Biochemist: The target is the transcriptional regulator MraZ from Eubacteriales. The site mixes greasy leucines and aromatic rings with charged side chains and loop backbone, so a binder has to cover nonpolar surface without stranding polar groups away from water. Here are the sequences.

Target: MFIGTYQHNIDAKGRVIIPAKFREELGDSFYVTKGLNNCLFVLSAEQWSLFLEKLSSQPISKATNIARFFCAGAAEAVPNAQGRVLIPDTLRKYANLDKDVTVIGSGNRVEIWNTDSWNDYLSAQNQSSILDAMELLGI

Starting minibinder, 92 residues: HHPPTRREKLERTVRISEAMERFLEQNIAILKAMFKRVAAELIAHRRSARATGEREEELERQLAAIVQLIRIDKSDLAFVRAVKADAQRELQ

A model of the two together, with the target as the first chain:
């Protein structure tokens, strides 16, 4: 379960800090892949396996091959001692990661955004009152 | 290895869209459950003798963040469903 928003930078080597709070639940290694809206999804090994399983009734090895064709550049990430993970160049280009980066918890996943893209995406959403939120949730 | 046919590309799009649809639906349910837990905590905090404005504001910020995440996932779900529907029509 991931929640929170963290402002970081991508370094000259293409590395981004994953907050320690998220790394505790992600585990020692996890997967970075293309997300929706030109962000990156960061998935635990368990969530990655569940996602691949839903792509096919095929064995996990075949589901992995299908996901690689769909999610070109998906990569296993192992954070260094400082909690930094290398974002491959293809994923950096997809998400336009070149300076300021926003890392968010989004329930069952972590997301990595170009900070300007995140702010633009948020500004495009309807603003709402608490009453509107309760209607959205079906309370 | 052969390049996929147009039909194979469309079938793959449907399968991936269905997987993403389930992934987003599951997360929307998780976020709704989280909202209810945080809302209950806020209500209990307001009734507590140890209530503080700082904690109340923090819980309110969490609720606002959860609502925004649900809106994002619902928007993404609608997009994914449209992609699936288009691919299914082309397979007919």
């Amino acid at each position: 379960m991931f929640i929170g928003t963290y402002q970081h930078n991508i370094d000259a080597k293409g590395r981004v800090i994953i907050p320690a709070k998220f790394r505790e639940e992600l585990g020692d290694s996890f997967y970075v892949t293309k997300g929706l809206n030109n962000c990156l999804f960061v998935l635990s090994a368990e969530q990655w396996s569940l996602f691949l399983e839903k792509l096919s009734s095929q064995p996990i090895s075949k589901a992995t091959n299908i996901a690689r064709f769909f999610c070109a550049g998906a990569a296993e990430a192992v954070p260094n001692a400082q909690g930094r993970v290398l974002i491959p160049d293809t994923l950096r280009k997809y998400a336009n990661l070149d300076k300021d980066v926003t890392v968010i918890g989004s329930g069952n996943r972590v997301e990595i955004w170009n900070t300007d893209s995140w702010n633009d995406y948020l500004s495009a959403q309807n603003q709402s009152s608490i009453l509107d939120a309760m209607e959205l949730l079906g309370i | 290895h052969h390049p996929p046919t147009r039909r194979e590309k469309l079938e793959r799009t449907v399968r991936i869209s269905e997987a993403m649809e389930r992934f987003l639906e599951q997360n929307i349910a998780i976020l709704k459950a989280m909202f209810k837990r945080v809302a209950a905590e806020l209500i209990a905090h307001r009734r507590s003798a140890r209530a503080t404005g700082e904690r109340e504001e923090e819980l309110e910020r969490q609720l606002a963040a959860i609502v925004q995440l649900i809106r994002i996932d619902k928007s993404d779900l609608a997009f994914v469903r449209a992609v699936k529907a288009d691919a299914q029509r082309e397979l007919q």

How do the two meet?

Structural biologist: Every structure and binding effect we discuss is computed, not measured. The binder presents two helices. The first runs past target F51, L55 and F70 toward the loop spanning S106 to R109. The second lies against target L36, Y121 and L136. Each trial makes a substitution in the running best, which for now is the starting design.

Biochemist: The first trial is N27→Q, in the binder's first helix. What happens?

Structural biologist: It is predicted to bind far worse. Binder N27 hydrogen-bonds to the backbone of target S106 and N108, whereas the glutamine variant has no reliable placement. The amide is retained, so the extra methylene probably carries it beyond its partners.

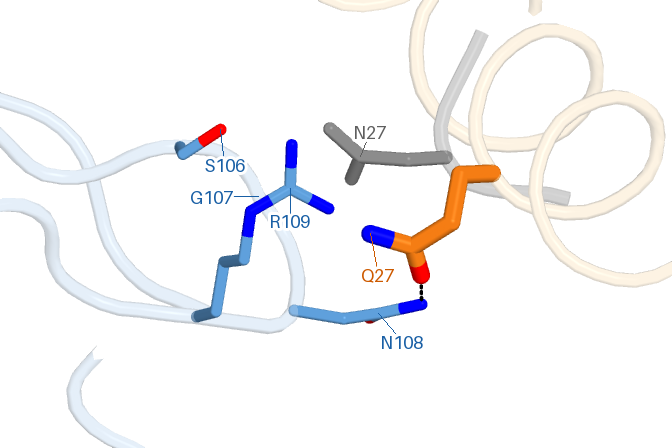
Binder N27→Q, with the old side chain gray, the new one orange, and target S106, G107, N108 and R109 blue. Here and below, any dashes link polar atoms that lie close in one sampled model; the text counts only contacts that most of the models share.

Biochemist: And N27→Y at the same position?

Structural biologist: That is expected to reduce affinity sharply, and again no dependable complex emerges. A bulky phenol presumably cannot reproduce the short amide's hydrogen bonds to the loop. N27 stays.

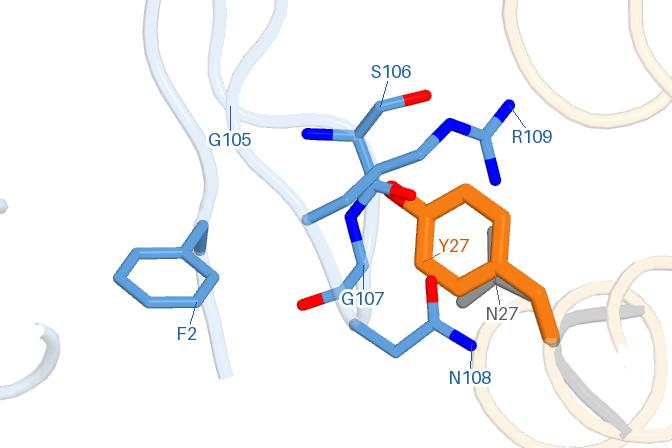
Binder N27→Y, overlaid on the earlier pose beside target F2 and G105 through R109.

Biochemist: What about Q68→F, in the second helix?

Structural biologist: It is predicted to destabilize the complex and is dropped. The glutamine touches target L122, while the ring also reaches W113, W118, Y121 and Q125. But the binder shifts: despite some new contacts elsewhere, its M20 leaves target L36 and F41, and its I72 leaves target W118. Accommodating the ring seems to cost established packing.

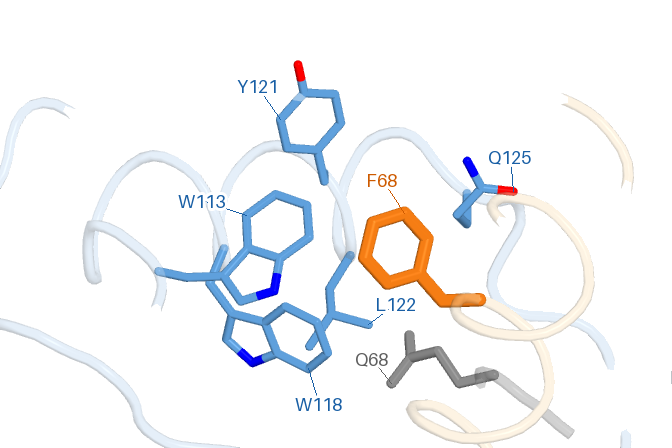
Binder Q68→F among target W113, W118, Y121, L122 and Q125.

Biochemist: How does I16→W fare in the first helix?

Structural biologist: It is predicted to bind far better and becomes the running best. Both side chains rest against target F70, so the new contacts arise elsewhere: binder R12, R15 and R22 now meet target I66, Q58 and K54, respectively. The helix may settle more favorably, though that does not establish a need for tryptophan itself.

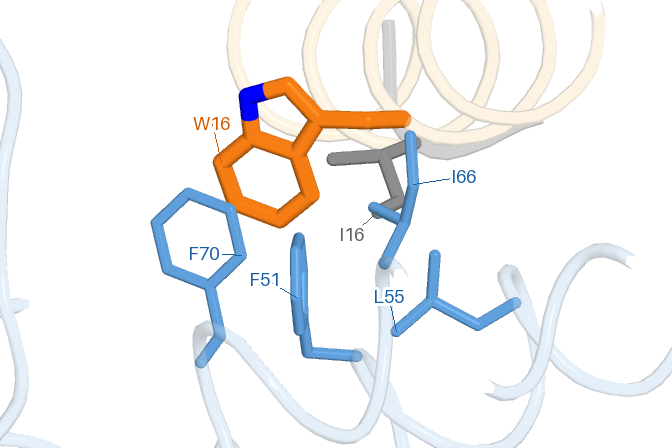
Binder I16→W near target F51, L55, I66 and F70.

Biochemist: With W16 in place, what does R71→M do?

Structural biologist: Predicted binding is about the same, so R71 remains. This second-helix arginine forms a salt bridge with target D132 and touches S128 and L136, while methionine touches A133 instead. Some first-helix contacts also rearrange. The salt bridge appears dispensable, or else the new packing offsets its loss.

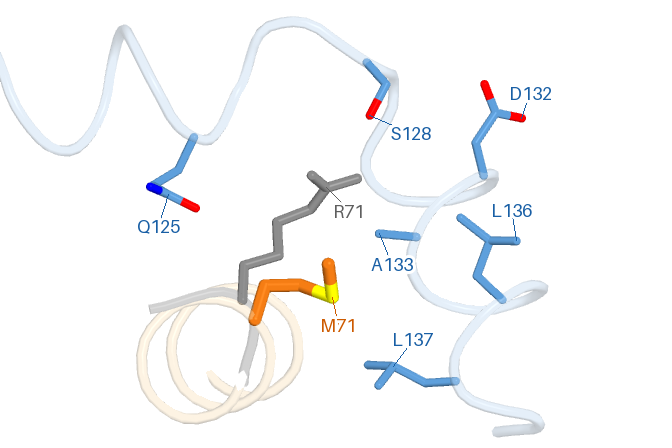
Binder R71→M with target S128, D132, A133 and L136.

Biochemist: What follows from F23→G, in the first helix?

Structural biologist: The substitution is predicted to be very harmful and is discarded. The binder's ring sits among target F41, F51, N108 and R109, linking a hydrophobic patch to the loop. With glycine, the binder finds no convincing position. Both the lost packing and glycine's poor helix propensity could contribute.

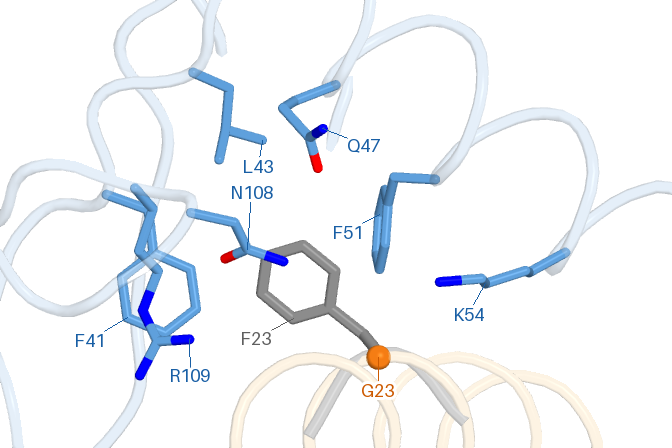
Binder F23→G with target F41, L43, F51, N108 and R109.

Biochemist: And D76→L, in the second helix?

Structural biologist: That variant is predicted to bind worse, so D76 stays. Leucine preserves the contact with target L36 but gives up the aspartate's hydrogen bonds to target N37 and Y121. It probably leaves those polar groups covered without a partner.

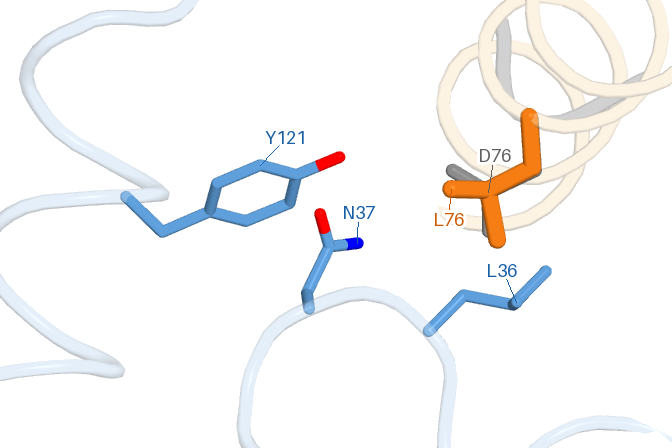
Binder D76→L beside target L36, N37 and Y121.

Biochemist: What does I30→F do, farther along the first helix?

Structural biologist: It is predicted to be harmless but offers no advantage, and I30 is retained. Either residue lies against target M1. The ring adds target G107, while binder R15 loses target Q58. There seems to be room here for a larger hydrophobic group.

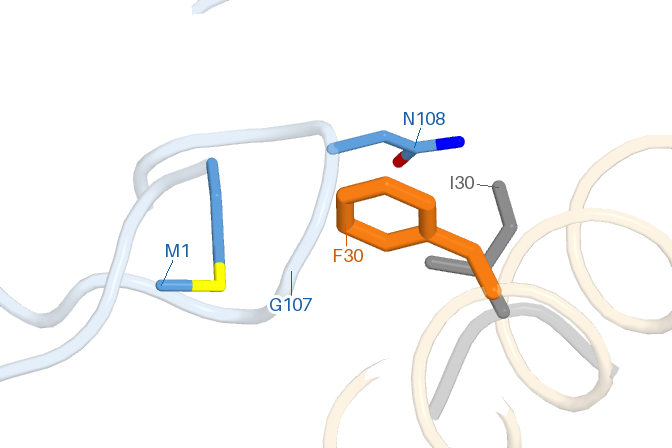
Binder I30→F near target M1, G107 and N108.

Biochemist: How about E8→D, near the start of that helix?

Structural biologist: Expected affinity hardly moves, and the substitution is not kept. Neither acid makes a lasting contact with the target, which fits the indifference to length. Elsewhere, binder F23 picks up target L43 without evident benefit.

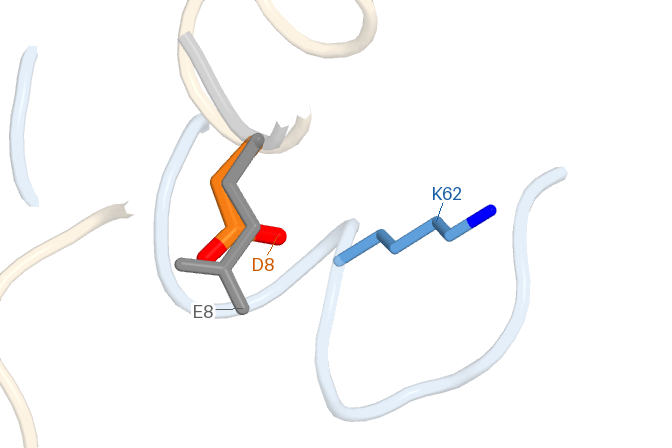
Binder E8→D shown with target K62.

Biochemist: What happens with R22→W, also in the first helix?

Structural biologist: It is expected to enhance affinity, and it joins W16 in the running best. Arginine touches target K54, and tryptophan covers both K54 and L50. Binder F23 also gains a hydrogen bond from its backbone to target N108 and a contact with L43, while binder R12 reaches target F69. Plausibly the indole buries more nonpolar surface while removing a positive charge beside the lysine.

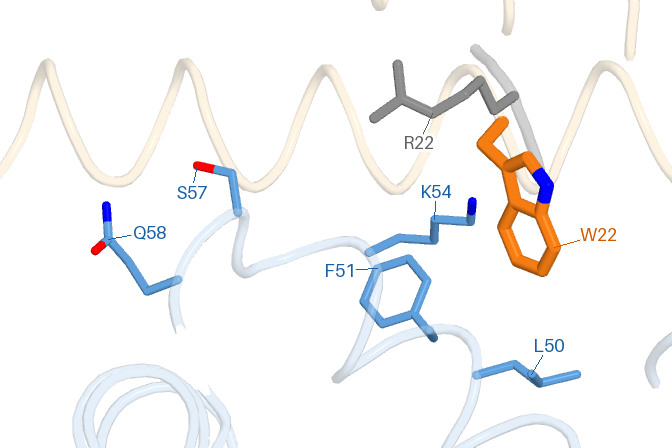
Binder R22→W with target L50, F51, K54, S57 and Q58.

Biochemist: On that background, what about N27→M?

Structural biologist: Methionine is predicted to destabilize the complex severely and is rejected. Binder N27 nestles against target G107 and N108 and bonds to the backbone of S106 and N108, but the variant yields no trustworthy arrangement. Flexibility apparently cannot make up for a missing amide of the proper reach.

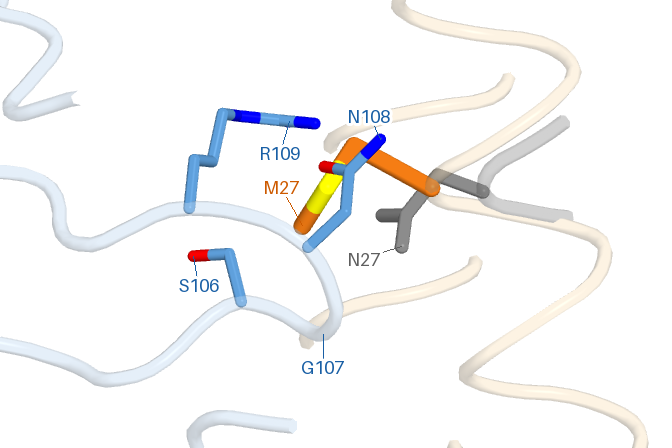
Binder N27→M, overlaid on the earlier pose beside target S106 through R109.

Biochemist: And A19→E, in the first helix?

Structural biologist: It is predicted to bind much worse, so alanine stays. Both residues contact target F51, K54 and L55, but with glutamate, binder F23 loses its backbone hydrogen bond to target N108, and binder N27 loses target G107. Even with a lysine nearby, forcing a larger, charged group into this mostly greasy spot probably disturbs the helix's fit.

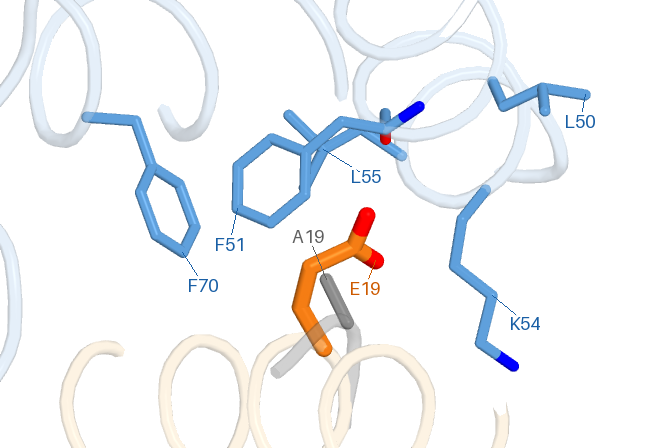
Binder A19→E among target L50, F51, K54, L55 and F70.

Biochemist: What comes of A64→L, in the second helix?

Structural biologist: The prediction is essentially unchanged, and A64 remains. Alanine has no persistent partner, whereas leucine reaches target I130, and binder K32 gains target L137. These contacts may be too peripheral to matter.

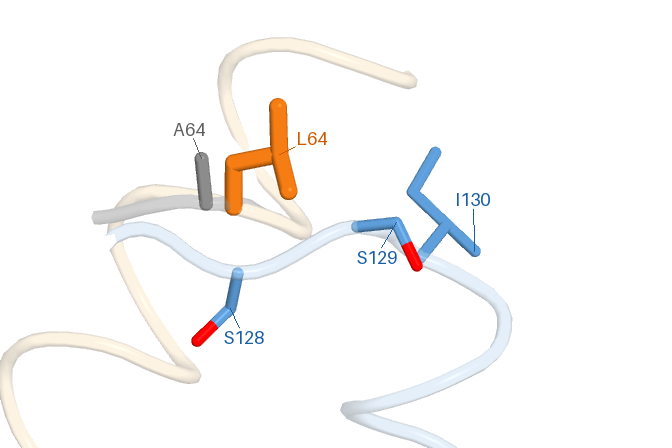
Binder A64→L beside target S128, S129 and I130.

Biochemist: And R37→L, in the first helix?

Structural biologist: That is predicted to be harmless, with no gain to carry forward. Neither side chain steadily engages the target, so trading charge for hydrocarbon presumably leaves the interface as it is.

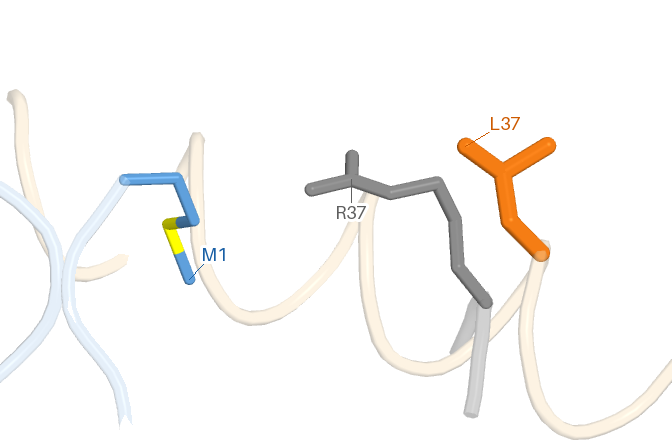
Binder R37→L shown with target M1.

Biochemist: Returning to position 16, what does W16→F do?

Structural biologist: It is predicted to bind about equally well, and W16 is kept. Tryptophan now contacts target L36 and F70, while phenylalanine contacts F51 and F70. Binder R12 loses target F69. The smaller ring seems to serve this hydrophobic patch adequately.

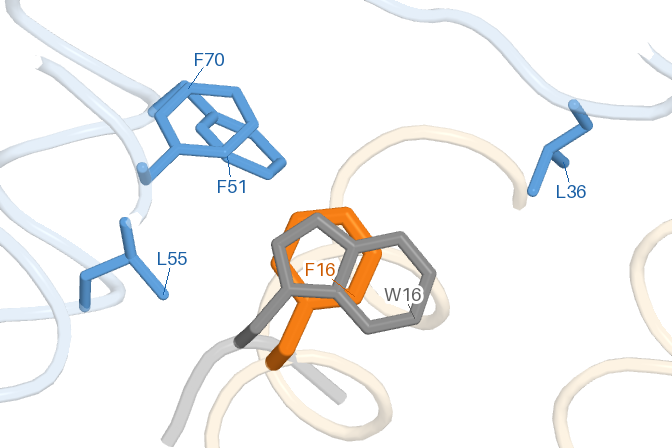
Binder W16→F among target L36, F51, L55 and F70.

Biochemist: What about W16→I, which restores the starting residue?

Structural biologist: This too is predicted to be harmless, and the running best stands. Isoleucine touches target F69 in place of L36 and F70. The contacts do not explain why reversing a large gain costs so little. Binder W22 has arrived in the meantime and may help hold the helix, so a substitution's value can depend on its background.

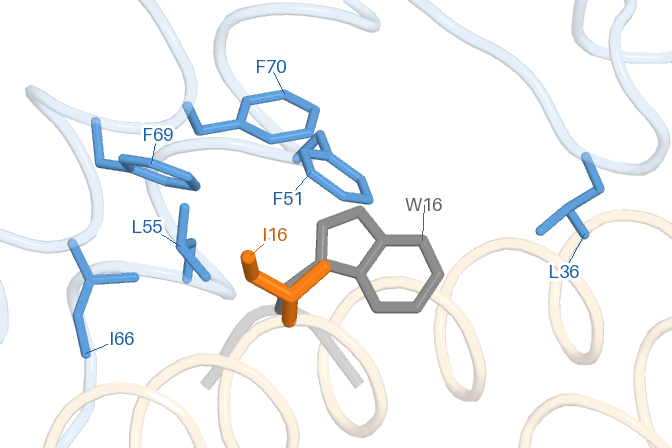
Binder W16→I with target L36, F51, F69 and F70.

Biochemist: How does Q68→S fare?

Structural biologist: No real change in affinity is expected, and Q68 stays. Serine only grazes target L122, which glutamine rests against, and binder I72 gains target Q125. Taken with the phenylalanine trial, this suggests that position 68 tolerates shrinking better than aromatic bulk.

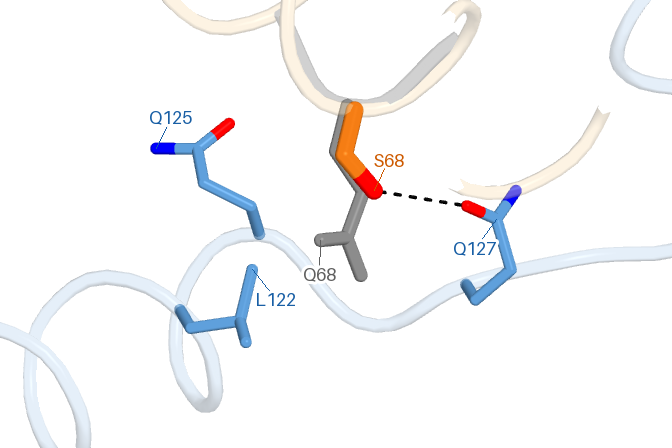
Binder Q68→S near target L122, Q125 and Q127.

Biochemist: And I72→N, one turn along the second helix?

Structural biologist: It is predicted to stabilize the complex and enters the running best. Isoleucine lies against target W118 and Y121. Asparagine gives up W118, keeps Y121, and gains a hydrogen bond to that tyrosine through the binder's backbone. Since the bond does not use the new amide, the benefit may come from a side chain without beta branching allowing a closer approach.

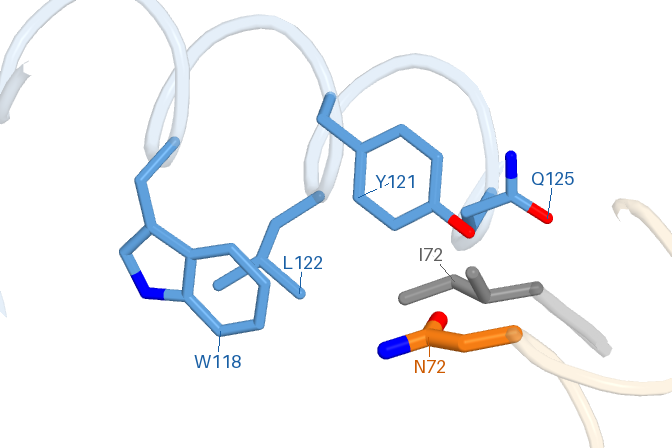
Binder I72→N with target W118, Y121, L122 and Q125.

Biochemist: Which design is best overall?

Structural biologist: The one carrying I16→W + R22→W + I72→N. It is predicted to bind far better than the start, and its interface is modelled with confidence.

Final sequence: HHPPTRREKLERTVRWSEAMEWFLEQNIAILKAMFKRVAAELIAHRRSARATGEREEELERQLAAIVQLIRNDKSDLAFVRAVKADAQRELQ

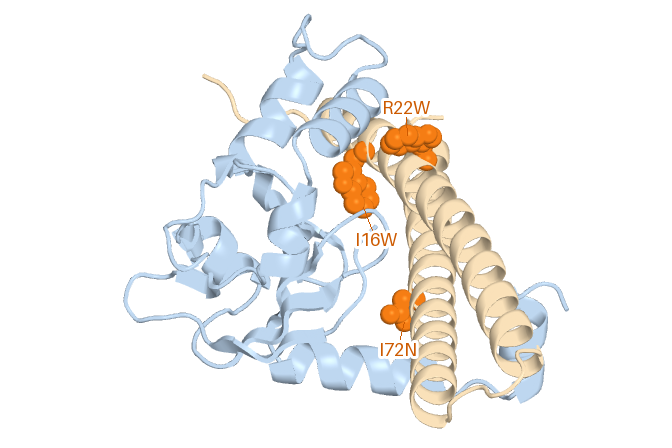
The final complex, with the target pale blue, the binder pale orange, and side chains that differ from the start as orange spheres.

Biochemist: So what does this target want from a binder?

Structural biologist: On the binder's first helix, the predictions favor a small A19 against target F51 and L55, an aromatic F23 between target F41 and the loop, and W22 over target L50 and K54. Binder position 16 accepts tryptophan, phenylalanine or isoleucine once W22 is present. Beside this hydrophobic face, they favor the short amide of N27 for the backbone of target S106 and N108.

On the second helix, they favor D76 bonding to target N37 and Y121, with N72 against that same tyrosine. Binder M20 on the hydrophobic patch and the salt bridge from binder D73 to target R109 also feature in the model, though no trial tests them.

The predictions argue against lengthening position 27, stripping the ring from 23, placing a larger charged group at 19, adding aromatic bulk at 68, or making 76 nonpolar. Extra hydrophobic contact at binder positions 30 and 64 brings no predicted gain.